The surface this binder covers is a spread of beta strands and adjoining loops, rich in aromatic and aliphatic side chains, on a DUF4183 domain-containing protein from Paenibacillus. The binder is a 75-residue miniprotein of strands, helices and loops.

Target sequence: MIHIRKRKRLEPTVRKPKKTKERVCTSKYGAKTYFYYAISDGDKRCYTEEDRTKGYGAQSIPDPKTVTYSQVFVNGVLQPSTLYQIDKGKITLISKDVPEKGVPIIVQSIRIFKRRLGRG

Starting binder: GIYAIMKIKDEDGKEDVVAIPVMENPEEAFLETQKKVAEILKKYGVDEDVGLPTKEKAKEILKKLKPKYKFFPLQ

Co-folded model of the target and the binder:
């Protein structure tokens, strides 16, 4: 493996231990989902945690480096990633136009992670 | 139709690519995307509640946000 990245974090132990607890983890993966909701004012391009719409519970825009992917909906419509930039706690619209006043903006982020195996 | 491309790369370097149709009805567009995300998670064997909205919740979220029904994607 040329790019060993994080595989060492998952490499099995060299010992042949009796780790029967590891074999009870049947699902290899888990996921965590994050949502952020804001309403366009018709002008603003940069939306931060301060701009979130209240009343929708916990909301965040995680650091894009910590999630598997993030995506943006404008008026419920998924946007090409070339039209925005996501940073921790912030989304910036870089499209030619901006949404009309009152149009909802949703950021959804998903982290898919390997579950902790007794060996990995 | 217009499609958005979702690319997901797991920690093992496996890449999954999904096309998600863009629809004029905001509730249907959002719901369709959530269904595709759920299909991807199921493919990974994620079978516990991970915070994806149900069909009813997805419609509720969009309805409460009062989307414009004639709005198209940004340019």
């Amino acid at each position: 493996m040329i790019h060993i990245r994080k595989r060492k974090r998952l490499e099995p132990t060299v010992r042949k231990p009796k780790k029967t607890k590891e074999r009870v983890c049947t699902s290899k993966y888990g996921a965590k989902t994050y949502f952020y909701y804001a309403i366009s004012d018709g002008d603003k391009r940069c939306y931060t945690e301060e701009d979130r719409t209240k009343g929708y519970g916990a909301q965040s825009i995680p650091d894009p480096k910590t999630v598997t992917y993030s995506q943006v909906f404008v008026n419920g419509v998924l946007q090409p990633s070339t039209l925005y930039q996501i940073d921790k706690g912030k989304i910036t619209l870089i499209s030619k136009d901006v949404p009309e006043k009152g149009v909802p903006i949703i950021v959804q982020s998903i982290r898919i992670f390997k579950r902790r195996l007794g060996r990995g | 139709g217009i499609y958005a491309i979702m690319k997901i790369k797991d920690e093992d370097g496996k890449e999954d690519v999904v096309a998600i149709p863009v629809m004029e009805n905001p509730e249907e567009a959002f719901l369709e995307t959530q269904k595709k995300v759920a299909e991807i998670l199921k493919k990974y064997g994620v079978d516990e509640d991970v915070g994806l909205p149900t069909k009813e919740k997805a419609k509720e979220i969009l309805k409460k946000l009062k989307p414009k029904y004639k709005f198209f994607p940004l340019q």

Every structure and every effect on binding described here is a computational prediction, with nothing measured. Each trial makes its swaps in the template, the best binder so far, and they carry forward only if the variant improves on it.

The first trial swaps glutamine 34 to threonine and valine 37 to leucine, and the variant is predicted to perform worse than the template. Both sit in the first helix. Gln34 hydrogen-bonds to target Gln108, which the shorter threonine hardly reaches. Position 37 moves from target Ile110 to Tyr69, and the binder shifts. The lost bond may matter, though the swaps cannot be separated.

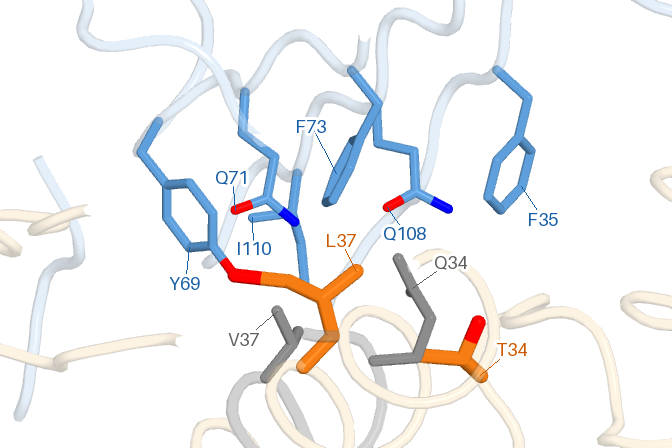
Valine 37 to leucine and glutamine 34 to threonine near target Tyr69, Gln108 and Ile110, with old side chains gray, new ones orange and target residues blue. Only one of the repeated predictions is pictured each time, with dashes for its possible hydrogen bonds; the text follows the consensus of the predictions, so the two can differ.

Consider phenylalanine 30 to methionine with isoleucine 61 to leucine, which greatly worsens predicted binding. In the template, Phe30 of the first helix lies against target Phe35, Phe73 and Ile106, while Ile61 of the second meets target Tyr37. The variant cannot be placed reliably, perhaps because a flexible methionine replaces a flat ring poorly among aromatic neighbors.

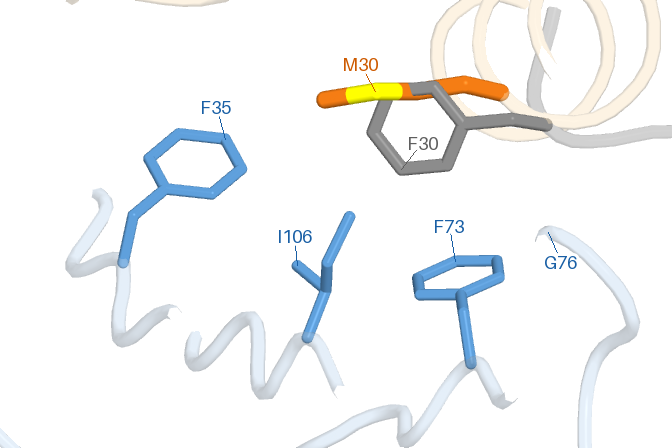
Phenylalanine 30 to methionine beside target Phe35, Phe73 and Ile106.

Swapping isoleucine 20 to phenylalanine and valine 37 to serine likely favors complex formation. On the second strand, Ile20 only grazes target Leu78, whereas the ring rests on both Leu78 and Gln71. Ser37 trades a nonpolar contact with target Ile110 for a hydrogen bond to Tyr69. Longer reach and a polar partner for the tyrosine may both help. Both swaps enter the template.

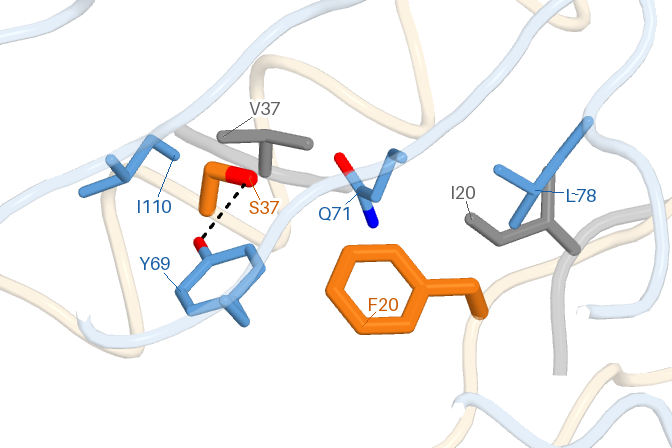
Valine 37 to serine and isoleucine 20 to phenylalanine with target Tyr69, Gln71, Leu78 and Ile110.

With lysine 7 to tyrosine and glycine 13 to threonine, the variant is expected to fare worse than the template. Neither strand position holds a steady contact with the target before or after, so the contacts do not explain the result.

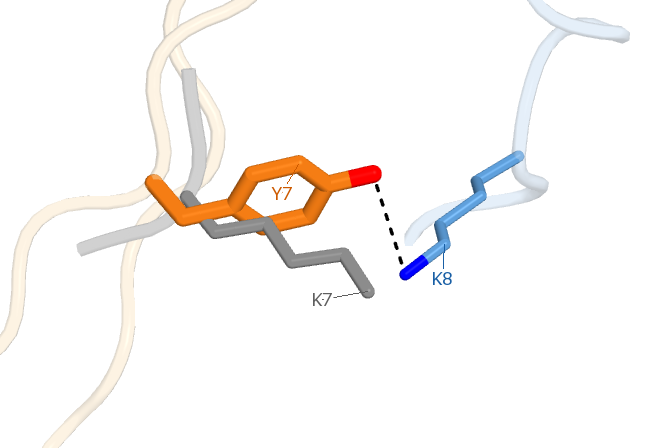
Lysine 7 to tyrosine, shown with target Lys8.

Take isoleucine 40 to phenylalanine with phenylalanine 71 to isoleucine, which tends to weaken modelled binding. Helix position 40 meets target Tyr69 either way, and loop position 71 loses a faint touch on target Asn75. Binder Ser37 loses its bond to target Tyr69, while binder Phe20 and Tyr44 leave target Gln71 and Ile112, respectively. The added ring may crowd the area around Tyr69.

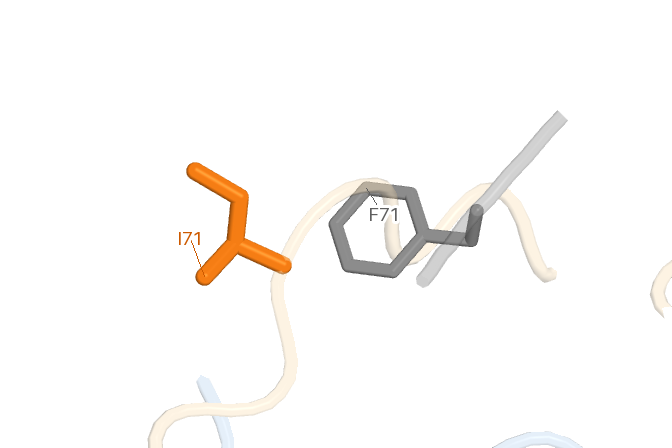
Phenylalanine 71 to isoleucine, with the old binder laid onto the new pose and no target residue close enough to draw.

Changing glutamine 34 to methionine and phenylalanine 71 to valine likely disfavors complex formation strongly. Met34 lies against target Phe35, Phe73 and Gln108 but lacks the hydrogen bond to Gln108. Val71 finds no steady partner, and the binder shifts, rearranging contacts around its second helix. Extra nonpolar contact at 34 does not appear to make up for what is lost.

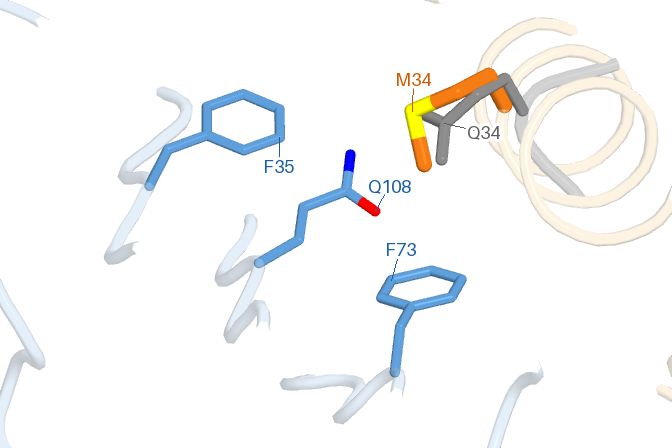
Glutamine 34 to methionine among target Phe35, Phe73 and Gln108.

The trial of tyrosine 44 to methionine and glycine 51 to asparagine is computed to do worse than the template. At the end of the first helix, Tyr44 touches target Val14, Arg15, Lys16 and Ile112 and makes a backbone hydrogen bond to Ser27. Methionine keeps only Ile112. In the following loop, Asn51 lacks glycine's backbone bond to target Thr33. Either loss could be responsible.

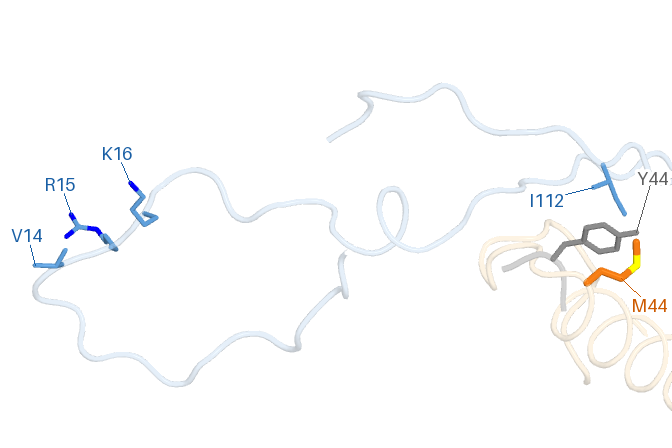
Tyrosine 44 to methionine near target Val14, Arg15, Lys16 and Ile112.

Consider alanine 4 to valine with proline 73 to isoleucine, which greatly improves predicted binding. Ala4 in the first strand and Pro73 in the tail merely brush target Leu78 and Gln79, respectively. Val4 now sits against target Leu78, Gln79 and Pro80, and Ile73 against Val77 and Pro80. Binder Val22 and Phe72 also gain contacts with target Val77 and Val74, respectively. The branched side chains seem to fill space around a largely nonpolar target loop, and both join the template.

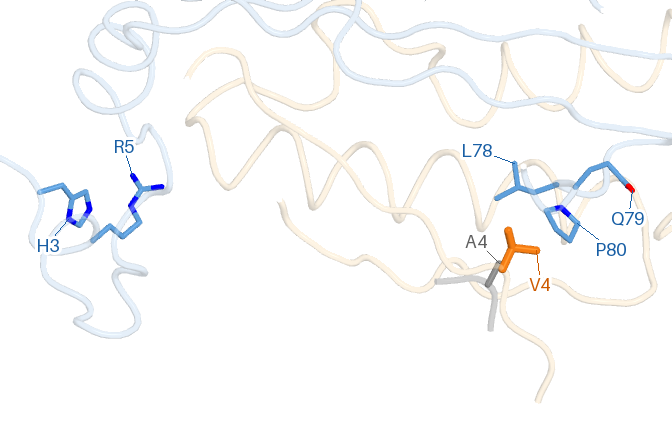
Alanine 4 to valine beside target Leu78, Gln79 and Pro80.

Swapping methionine 6 to isoleucine and glycine 51 to valine likely leaves complex formation about the same. On the first strand, Ile6 keeps target Tyr69 and Gln71 and adds Leu78. Val51 reaches target Ala31 and Lys32, while binder Leu41 loses Ala31. Gains and losses may cancel, and the template stays as it is.

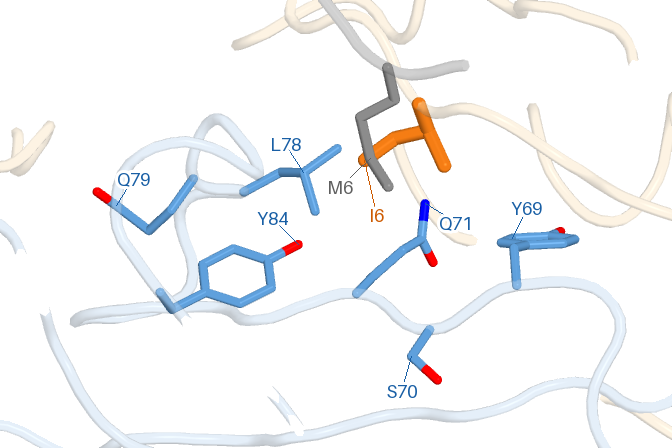
Methionine 6 to isoleucine near target Tyr69, Gln71 and Leu78.

With isoleucine 2 to lysine and alanine 29 to serine, the variant is predicted to perform on par with the template. Position 2 has no lasting target contact in either form. In the first helix, Ser29 touches target Val77 as alanine does, presumably because it is nearly as small.

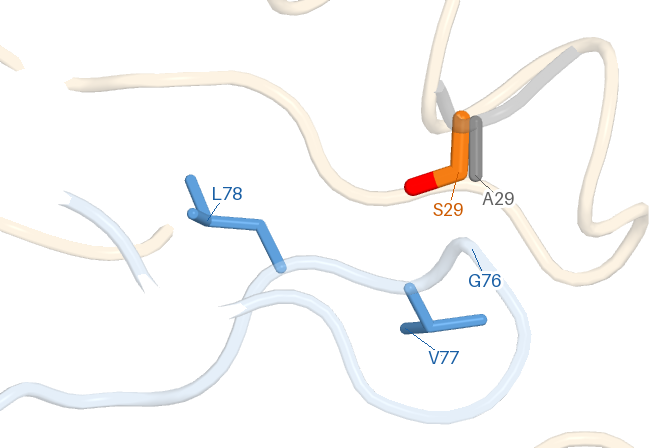
Alanine 29 to serine beside target Gly76, Val77 and Leu78.

Take isoleucine 8 to methionine with phenylalanine 20 to leucine, which sharply weakens modelled binding. Met8, on the first strand, keeps target Tyr69 and adds Thr68. Leu20 holds target Leu78 but no longer reaches Gln71. This suggests that the ring's span matters, although losing the branched isoleucine could also cost something.

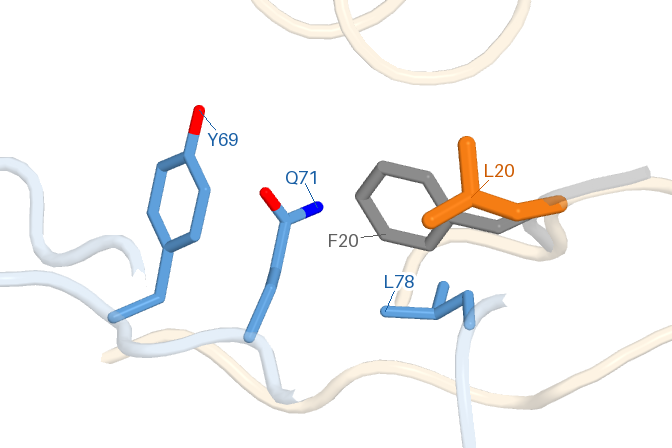
Phenylalanine 20 to leucine near target Tyr69, Gln71 and Leu78.

Changing isoleucine 8 to valine and leucine 41 to phenylalanine likely disfavors complex formation. Val8 still meets target Tyr69, and Phe41, in the first helix, keeps target Ala31 and Ile112 while adding Ile110. Binder Val22 leaves target Val77, but the contacts offer no clear explanation.

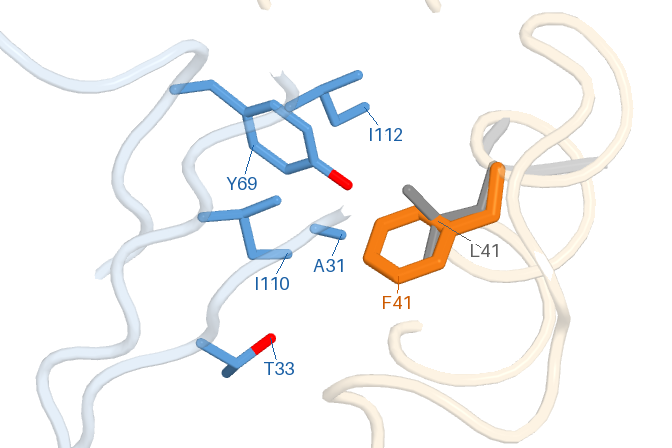
Leucine 41 to phenylalanine among target Ala31, Ile110 and Ile112.

The trial of isoleucine 8 to asparagine and valine 50 to alanine is expected to fare far worse than the template. Asn8 lets go of target Tyr69, and nearby binder Glu11 and Asp12 lose their hydrogen bond and salt bridge to target Lys114. Ala50 gains a backbone bond to target Thr33, and its loop makes other new contacts. A polar residue at 8 plausibly loosens the first strand by more than those gains repay.

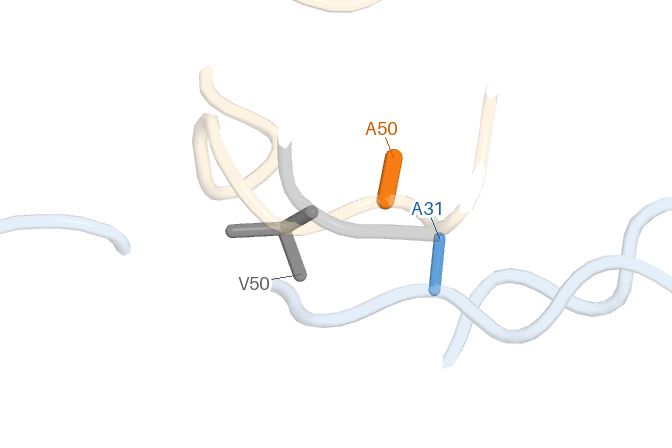
Valine 50 to alanine beside target Ala31.

Consider lysine 9 to arginine with phenylalanine 72 to valine, which tends to leave predicted binding alone. Position 9 only skims target Thr68 either way. In the tail, Val72 gives up target Glu100 and Val103 but retains Val74, Asn75 and the backbone bond to Gln79, which may be the contacts that count.

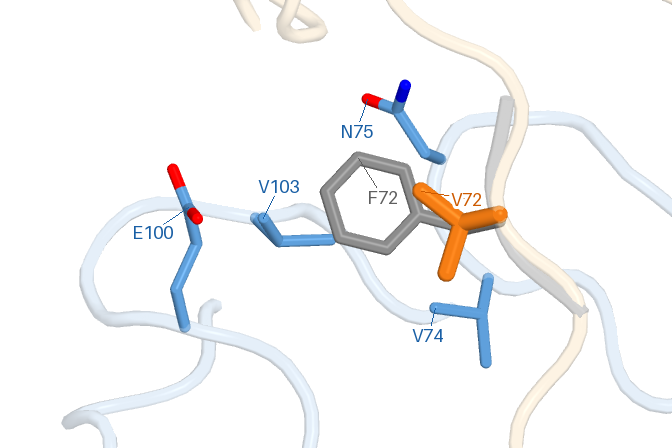
Phenylalanine 72 to valine near target Val74, Asn75, Glu100 and Val103.

Swapping phenylalanine 20 to methionine and phenylalanine 30 to leucine likely disfavors complex formation by a wide margin. Met20 keeps target Leu78 but loses Gln71. Leu30 keeps target Phe73 but loses Ile106 and Gly76, including a bond between backbones at Gly76. Binder Ala29 and Leu62 also part from that target loop. As in earlier trials, nonaromatic replacements seem unable to cover what these rings cover.

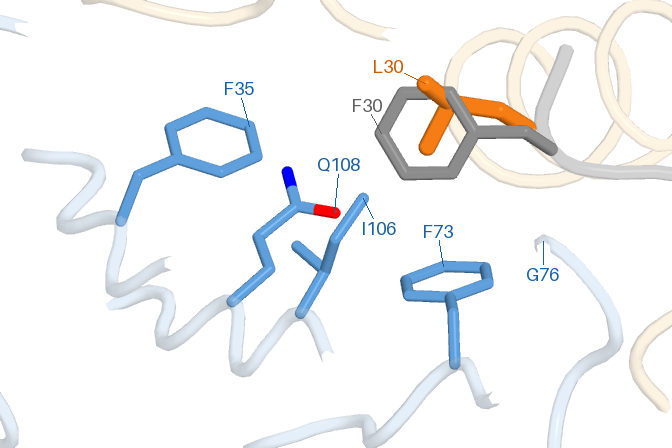
Phenylalanine 30 to leucine among target Phe73, Gly76 and Ile106.

With isoleucine 73 to valine and leucine 74 to glutamate, the variant is computed to perform worse than the template. Ile73 rests on target Val77 and Pro80, and Leu74 nestles among target Val74, Leu93, Ser95, Val98 and Pro99. Neither replacement keeps a steady contact. Burying a charge in that mostly nonpolar pocket would be costly, which may release this part of the tail.

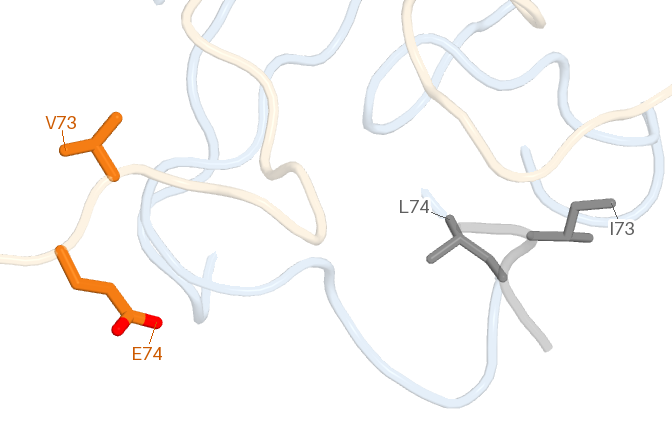
Leucine 74 to glutamate and isoleucine 73 to valine, with the old binder laid onto the new pose and no target residue close enough to draw.

Take glutamine 34 to methionine with lysine 66 to isoleucine, which makes modelled binding much worse. Met34 touches target Phe73 and Gln108, again without the hydrogen bond. Loop position 66 is marginal before and after, near target Gly102. Binder Ala29 and Leu62 lose target Val77 and Gly76, respectively. Suspicion falls on position 34, though it is never changed alone.

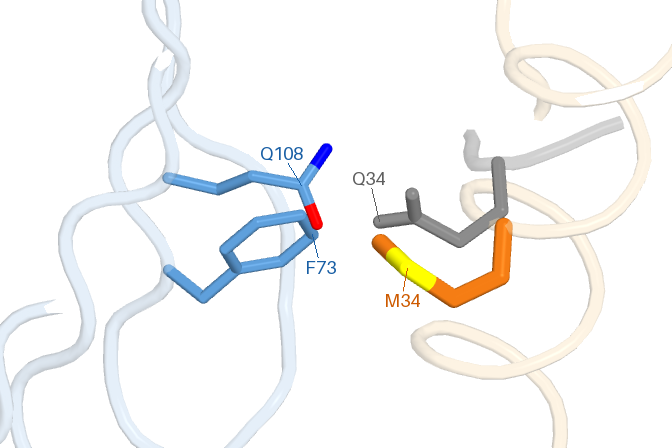
Glutamine 34 to methionine beside target Phe73 and Gln108.

Changing proline 26 to tyrosine and alanine 29 to glutamine likely disfavors complex formation severely. Early in the template's first helix, Pro26 sits against target Asn75 and Ala29 against target Val77. No dependable placement emerges for the variant, so its contacts are unknown. Larger side chains may simply not fit so close to the target loop.

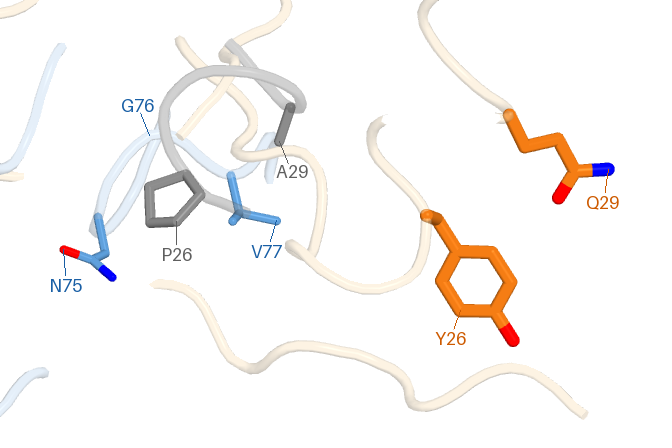
Proline 26 to tyrosine and alanine 29 to glutamine, laid onto the earlier design's pose beside target Asn75, Gly76 and Val77.

The trial of lysine 68 to glutamate and phenylalanine 72 to tryptophan is predicted to do worse than the template. Loop residue Lys68 touches target Gly102 and Val103 and makes a backbone bond to Asn75, none of which glutamate keeps. Trp72 reaches target Pro99 but loses Asn75, Val103 and the backbone bond to Gln79. Either the reversed charge or the bulkier ring could displace the tail.

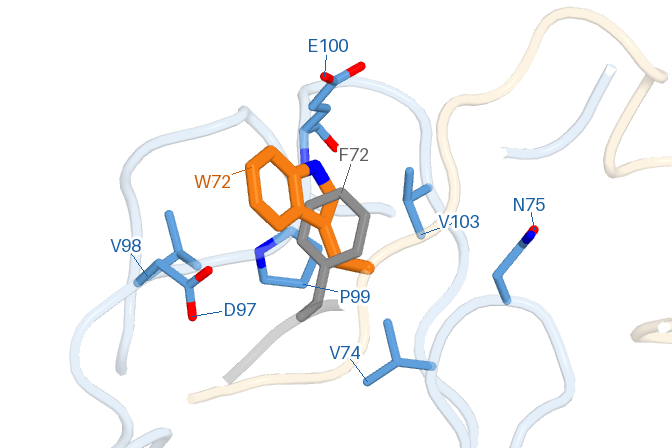
Phenylalanine 72 to tryptophan near target Val74, Asn75, Pro99 and Glu100.

The best design overall carries alanine 4 to valine, isoleucine 20 to phenylalanine, valine 37 to serine and proline 73 to isoleucine. It is predicted to bind far better than the start, with a confidently modelled interface.

Final binder: GIYVIMKIKDEDGKEDVVAFPVMENPEEAFLETQKKSAEILKKYGVDEDVGLPTKEKAKEILKKLKPKYKFFILQ

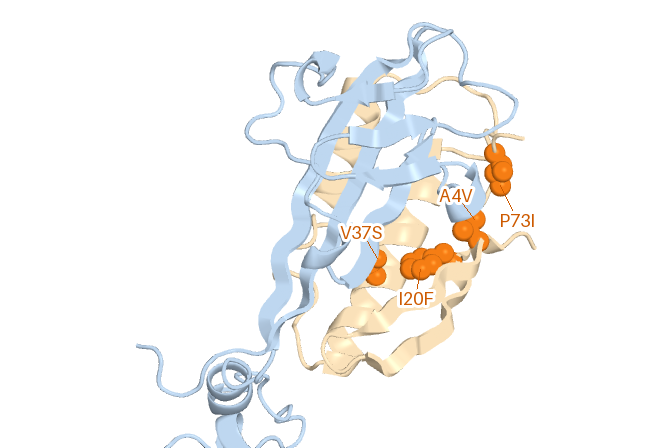
The whole final complex, with the target pale blue, the binder pale orange and side chains that differ from the start as orange spheres.

The predictions favor a binder that surrounds the target stretch from Asn75 to Pro80 with closely fitted nonpolar side chains, though paired swaps make each position's share an inference. On the binder, that means branched residues at 4 and 73, compact ones at 26 and 29, and leucine at 74 for the pocket by target Leu93 and Val98. Phenylalanine is favored at 20, spanning target Gln71 and Leu78, and at 30, against target Phe73 and Ile106. The preferred polar contacts join binder Gln34 to target Gln108 and binder Ser37 to target Tyr69. Binder Ile8 is worth keeping against that same tyrosine, as are binder Leu41 and Tyr44 against target Ile112.

Binder positions 2, 6 and 9 tolerate the swaps tried, and 72 accepts valine. The predictions argue against removing the rings at 20 and 30, replacing the glutamine at 34, adding bulk at 26 and 29, making 8 polar, or placing glutamate at 68 or 74. They also warn against judging a swap by added contacts alone, since several variants gain new ones without any rise in predicted binding.